Interviewer: The target is a putative addiction module antidote protein from Moraxella: MKTPTEFNVFDYFDTDDEILDYLNDCYNDADERLFVSAIGHLMKKKGVAEVSRLTGLNRESLYKTINGTTSPSWDTMMRILKALDIGFTIKFNQHDACHAYNA

The starting nanobody is: DVQLQASGGGSVQAGGSLRLSCVASQNIGSKQGEGWYRQVPGSQRERVALISVNSKFFAGSVEGRFTISRDNAKNSIYLQMNNLKPEDSAVYYCRAANGWEYWGQGTQVTVSS

In silico complex, binder last:
């Protein structure tokens, strides 16, 4: 199979935990575009029309995000994440948890 | 144009081991998760193992028996399959992505009881 074919990695995960681990891995990668690309695949799986309805963003704007044509604003990303039922848990990294908050 | 070459399949007895290799013709990165999928005729292709930058994902049926690794210098990923069982018999396909999705041609694994 040398011809490119449509593929969505999220069709192959069996559990929510696997999906979350993959998303976190993309989020923590040095290439910040990986997380946006992963979110794009989830939007396609849920349905771009439904995400458009939930976010109030037009489909053309969502497709630009999916295709990597634009970097979404934080407001745009937060709306998309809410539509996908994805949230963040904020924490300090690793062994640096004792930062300025101890001063 | 990226080409994937899968190799290492064959016939083994139950309890045996095989090592699959997937070599890409170009540097494909690890950005969309590289991995191995398998298919028995008449069934959907299923995920066996996926490797990303910091995480490895395994089907429950192979966890603890299979290991996945990557050698970026050789544009390769590997699947070490230990303690093989007859239910592991399938065609194993490797997958990689570089903006586009690429699949290897598959390599047959046959495990005899």
């Amino acid at each position: 199979m040398k011809t490119p074919t449509e593929f969505n990695v999220f069709d192959y995960f069996d559990t929510d935990d696997e999906i979350l681990d993959y998303l976190n891995d993309c989020y923590n990668d040095a290439d910040e575009r990986l997380f946006v690309s992963a979110i794009g695949h989830l939007m396609k799986k849920k349905g771009v029309a439904e995400v458009s309805r939930l976010t109030g963003l037009n489909r053309e704007s969502l497709y630009k995000t999916i295709n990597g044509t634009t970097s979404p604003s934080w407001d745009t990303m937060m709306r998309i994440l809410k539509a996908l039922d994805i949230g963040f848990t904020i924490k300090f990294n690793q062994h640096d948890a004792c930062h300025a908050y101890n001063a | 144009d990226v080409q994937l070459q899968a190799s290492g399949g064959g016939s083994v007895q139950a309890g045996g081991s095989l090592r699959l290799s997937c070599v890409a013709s170009q540097n494909i990165g690890s950005k969309q998760g590289e991995g191995w999928y398998r298919q028995v005729p008449g069934s959907q292709r299923e995920r066996v193992a996926l490797i990303s930058v910091n995480s490895k994902f395994f089907a429950g049926s192979v966890e603890g028996r299979f290991t996945i690794s990557r050698d970026n210098a050789k544009n390769s990923i590997y699947l070490q399959m230990n303690n093989l069982k007859p239910e592991d018999s399938a065609v194993y396909y490797c997958r990689a992505a570089n903006g586009w999705e690429y699949w290897g041609q598959g390599t047959q694994v046959t495990v005899s009881s």

Designer: All structures and binding changes here come from a model's predictions for each variant, not from measurements.

Interviewer: Numbering each chain sequentially, what does the binder substitution S52->T in CDR2 do?

Designer: It is predicted to bind more tightly and becomes the working design. Serine hydrogen-bonds to target D25, whereas threonine rests against target F13 and Y22, whose rings probably suit its extra methyl group. CDR3 also gains backbone hydrogen bonds with target T5 and F7.

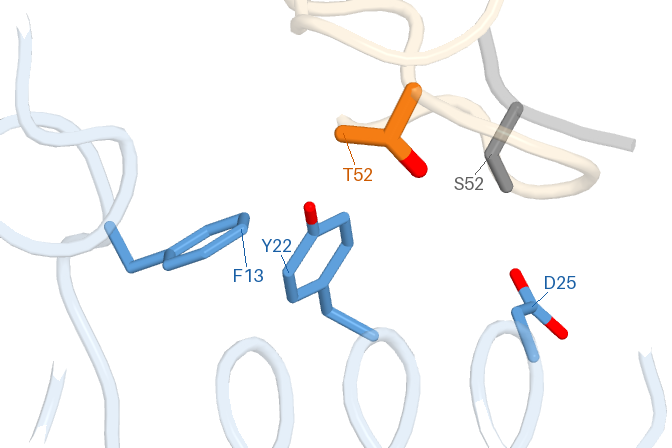
S52->T, with the old side chain gray, the new one orange, and target F13, Y22 and D25 blue. Only one of the repeated predictions is pictured each time, with dashes for its possible hydrogen bonds; the text follows the consensus of the predictions, so the two can differ.

Interviewer: And A97->E, in CDR3?

Designer: Predicted binding tightens, so it stays. Both side chains lie against target F7, so the benefit may be indirect: binder Q32 gains hydrogen bonds to target H41 and the V9 backbone, although binder K31 loses a salt bridge to target D29.

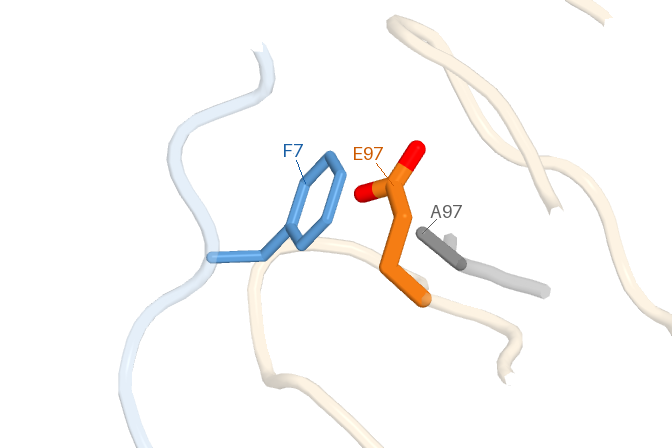
A97->E beside target F7.

Interviewer: What about Q32->G, F57->V and G99->K, one in each CDR?

Designer: That variant is predicted to bind more weakly. Glycine gives up Q32's hydrogen bonds. Where F57 reaches target F13, E18, D21 and Y22, valine reaches only E18. K99 keeps the backbone bond to target F7. The shortened side chains are plausible causes, but neither is isolated.

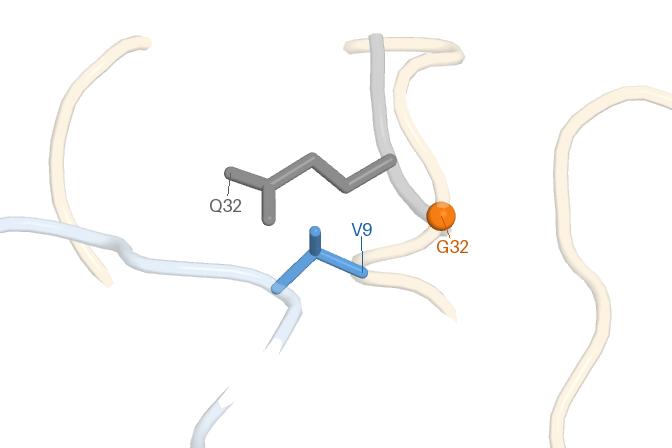
Q32->G near target V9, with the old binder laid onto the new pose.

Interviewer: Suppose Q32->N and F57->N come with R95->F in CDR3?

Designer: Weaker binding is predicted. N32 hydrogen-bonds to target Y22, S37 and H41, but N57 loses the ring's packing and F95 leaves target Y12. The binder shifts, and its framework R47 loses bonds to target Y12 and D14. The new hydrogen bonds apparently cannot compensate.

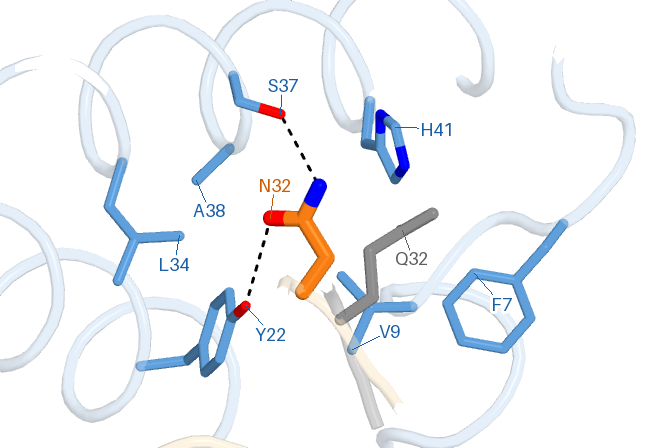
Q32->N among target F7, V9, Y22, S37 and H41.

Interviewer: How does K31->G in CDR1 fare alone?

Designer: It is expected to bind more weakly. Lysine only grazes target L34, and glycine makes no lasting contact. However, neighbouring binder Q32 trades target V9 and H41 for Y22, suggesting that a flexible glycine lets the loop rearrange.

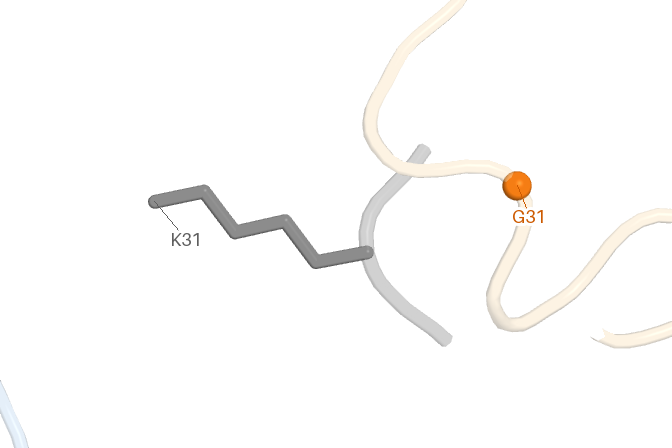
K31->G, with the old binder laid onto the new pose.

Interviewer: And Q32->G paired with E101->D in CDR3?

Designer: Modelled binding weakens. Q32's hydrogen bonds disappear again. The shorter aspartate still hydrogen-bonds to target Y12, but loses E101's backbone pairing with target T5 and its contact with F7. Either substitution could be responsible.

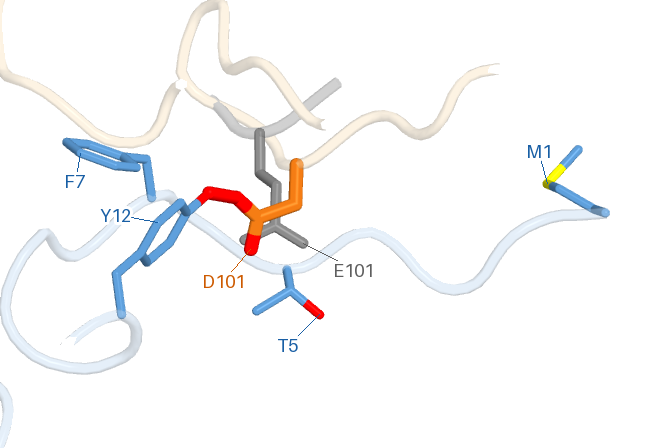
E101->D with target M1, T5, F7 and Y12.

Interviewer: What happens with L50->H in CDR2?

Designer: It is predicted to bind far more weakly, and the model cannot place the binder reliably. Leucine nestles against target V9 and F13, a hydrophobic patch that probably accommodates a polar histidine ring poorly. The working design still carries only S52->T and A97->E.

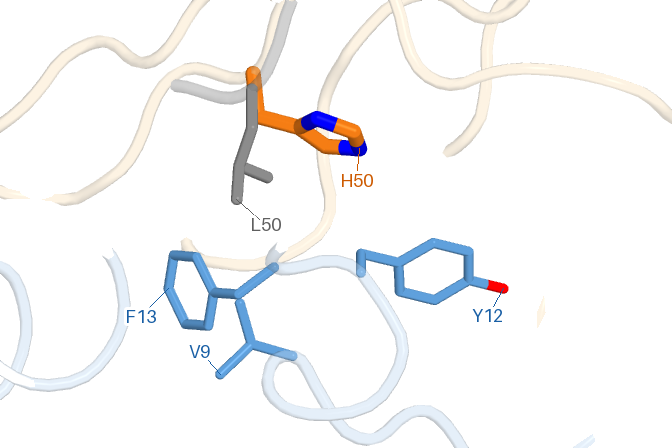
L50->H laid onto the earlier pose, near target V9, Y12 and F13.

Interviewer: What of G33->V, N54->K and W100->Y, in CDR1, CDR2 and CDR3 respectively?

Designer: Together they give tighter predicted binding, and all are carried forward. Valine adds nonpolar contact with target V9 and Y22, where glycine offers no side chain. K54 lies along target D25, giving up asparagine's hydrogen bond to D29. Y100 keeps target P4 and T5 but lets go of E6. Meanwhile, binder K31 regains its salt bridge and Q32 withdraws from target V9. No single substitution can take the credit.

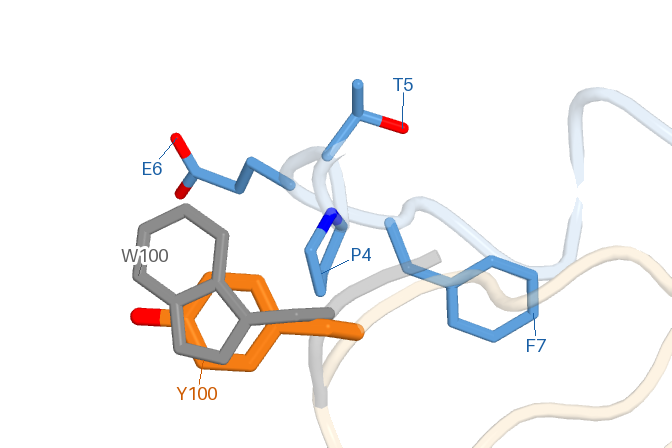
W100->Y alongside target P4, T5, E6 and F7.

Interviewer: From there, what do F57->M and E97->V do?

Designer: Computed binding is much weaker, with no dependable pose to inspect. The trial replaces the ring lying against target F13, E18 and D21, and the glutamate beside target F7. Their effects cannot be separated.

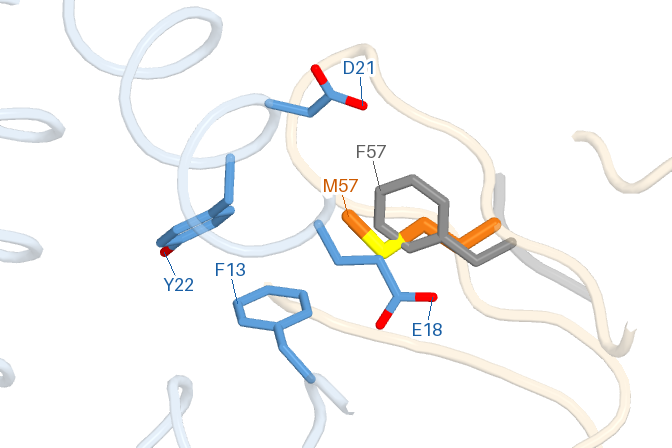
F57->M near target F13, E18, D21 and Y22.

Interviewer: And T52->E, Y100->H and E101->Y?

Designer: This variant is also predicted to bind far more weakly, and its placement is uncertain. In the working design, T52 touches target F13 and Y22, Y100 covers target P4 and T5, and E101 bonds to target T5 and Y12. A negative charge at 52 may sit badly near those rings and acidic target D25, though the other substitutions could matter as much.

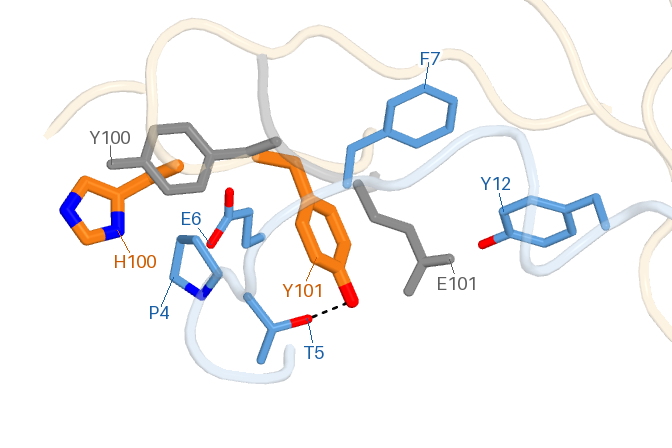
E101->Y and Y100->H with target P4, T5, E6, F7 and Y12.

Interviewer: What about F57->L by itself?

Designer: Predicted binding falls sharply. Leucine keeps target F13 and E18 but misses D21, and binder T52 comes away from target Y22. Being hydrophobic seems insufficient here; the broad, flat ring may help seat CDR2.

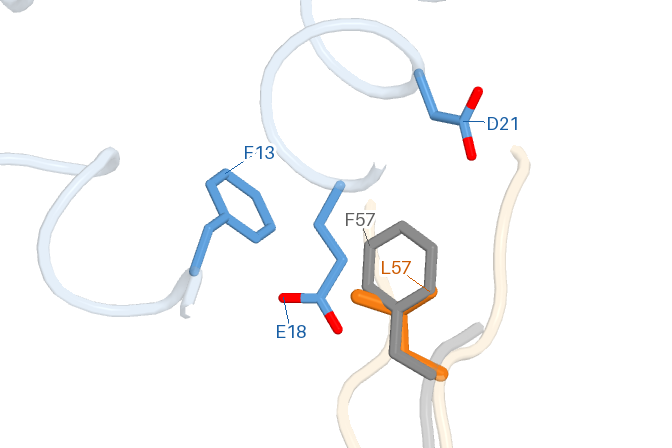
F57->L beside target F13, E18 and D21.

Interviewer: And F57->R?

Designer: Much weaker binding is predicted. Arginine forms a salt bridge with target D21 and still touches E18, but loses F13. Pairing charges apparently does not replace the contact between aromatic rings.

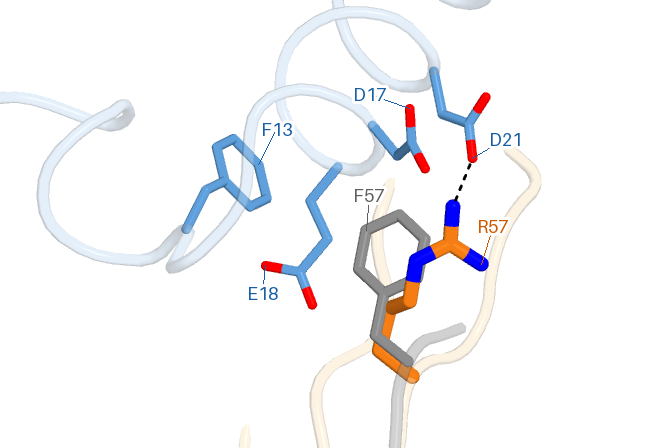
F57->R with target F13, D17, E18 and D21.

Interviewer: How does E101->G turn out?

Designer: It is modelled to bind far more weakly. The hydrogen bond and packing with target Y12 vanish, as does the backbone pairing with target T5. Glycine can make backbone bonds, so that loss may reflect a loosened CDR3.

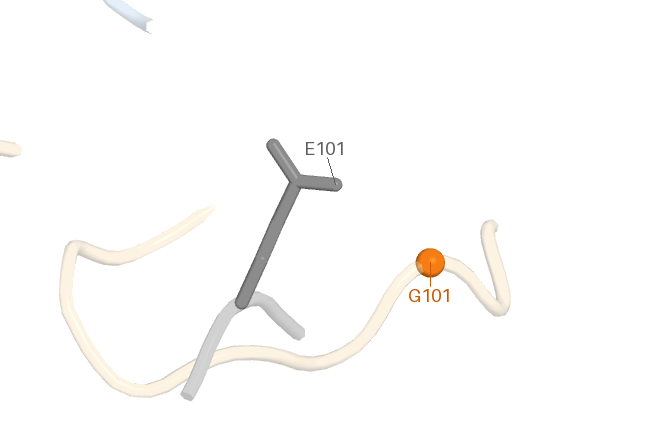
E101->G, with the old binder laid onto the new pose.

Interviewer: What do E97->G and G99->F do within CDR3?

Designer: The variant is predicted to bind more tightly and becomes the working design. Position 97 trades contact with target F7 for a backbone hydrogen bond to Y12. Where G99 only brushes target F7, F99 pairs with its backbone and leans on target H41. Binder V33 also engages target Y12, while E101 releases it. Removing one side chain and adding another may reseat the loop, but neither change is tested alone.

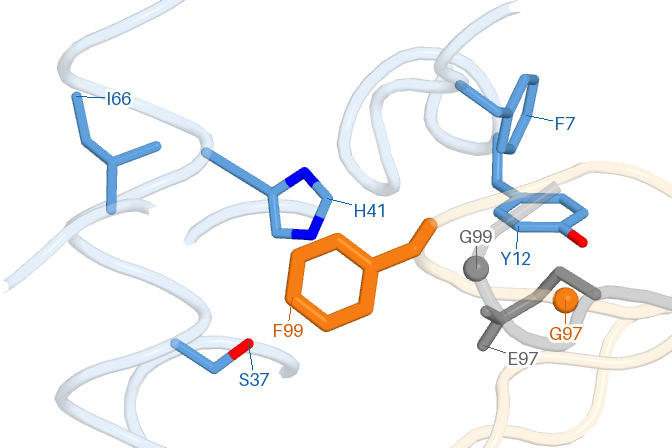
G99->F and E97->G among target F7, Y12, S37, H41 and I66.

Interviewer: And Q32->D with F57->I?

Designer: Expected binding is weaker. Q32 has no stable contact by now, and aspartate merely skims target F7, V9 and Y22. Isoleucine, like leucine, misses target D21, and binder K31 loses target D29 and L34. Either loop could account for the decline.

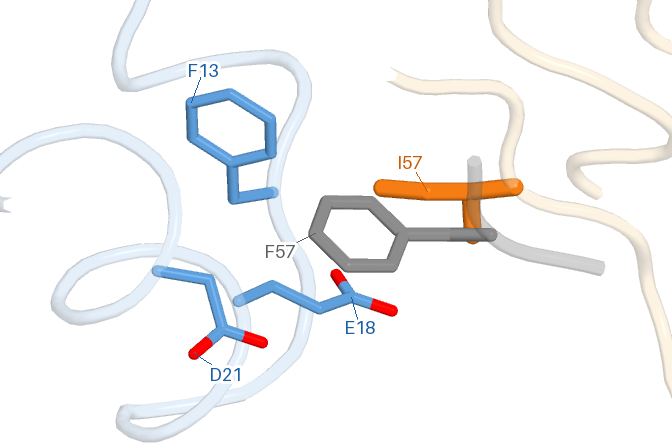
F57->I beside target F13, E18 and D21.

Interviewer: What about R95->K, N98->D and Y100->M, all in CDR3?

Designer: They weaken predicted binding and are not kept. K95 preserves the contacts with target F7 and Y12. D98 loses asparagine's contact with target V9 and hydrogen bond to Y22, perhaps because a charge suits that spot poorly. M100 no longer reaches target E6, and binder T52 loses a hydrogen bond to target D25, so the cause remains open.

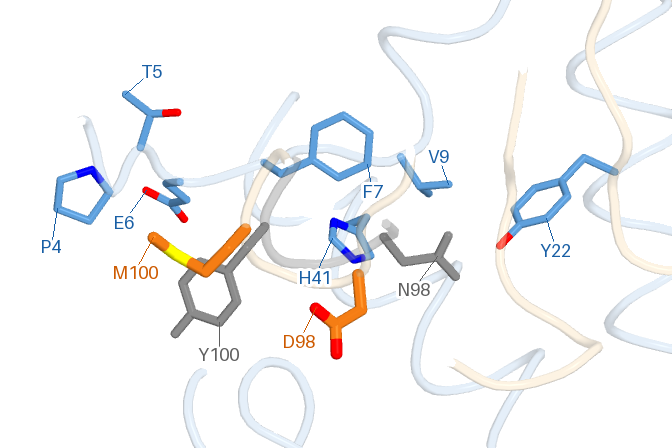
Y100->M and N98->D with target P4, T5, E6, V9, Y22 and H41.

Interviewer: Which design is best overall?

Designer: The one carrying G33->V, S52->T, N54->K, A97->G, G99->F and W100->Y. It is predicted to bind far more tightly than the start, with moderate confidence in its interface. Its sequence is: DVQLQASGGGSVQAGGSLRLSCVASQNIGSKQVEGWYRQVPGSQRERVALITVKSKFFAGSVEGRFTISRDNAKNSIYLQMNNLKPEDSAVYYCRAGNFYEYWGQGTQVTVSS

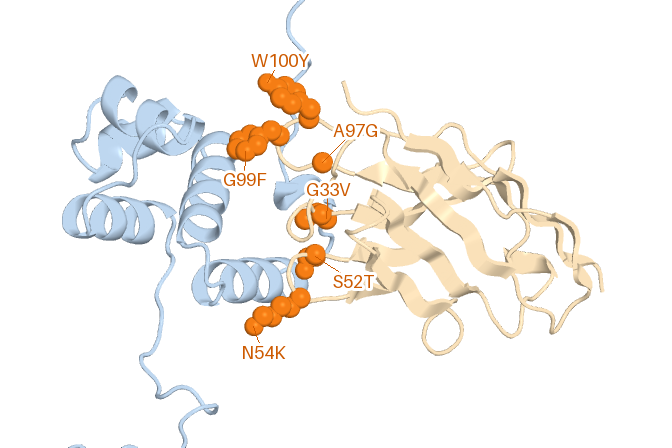
The final complex, with the target pale blue, the binder pale orange and the changed side chains as orange spheres.

Interviewer: So what does this target want from a binder?

Designer: The predictions favor covering target F7, V9, Y12, F13 and Y22 with well-fitted side chains: compact V33 and T52, nonpolar L50, and especially aromatic F57. In CDR3, they favor backbone hydrogen bonds from G97 and F99, with rings at 99 and 100 against target H41 and P4 to E6, though those residues, like V33, arrive in combinations. Around that core, binder R47 pairs with target D14 and E18, K31 with target D29, and T52 and S55 hydrogen-bond to target D25.

They argue against histidine at binder position 50, glycine at 31 or 101, and replacing F57, even with another hydrophobic residue or one that gains a salt bridge.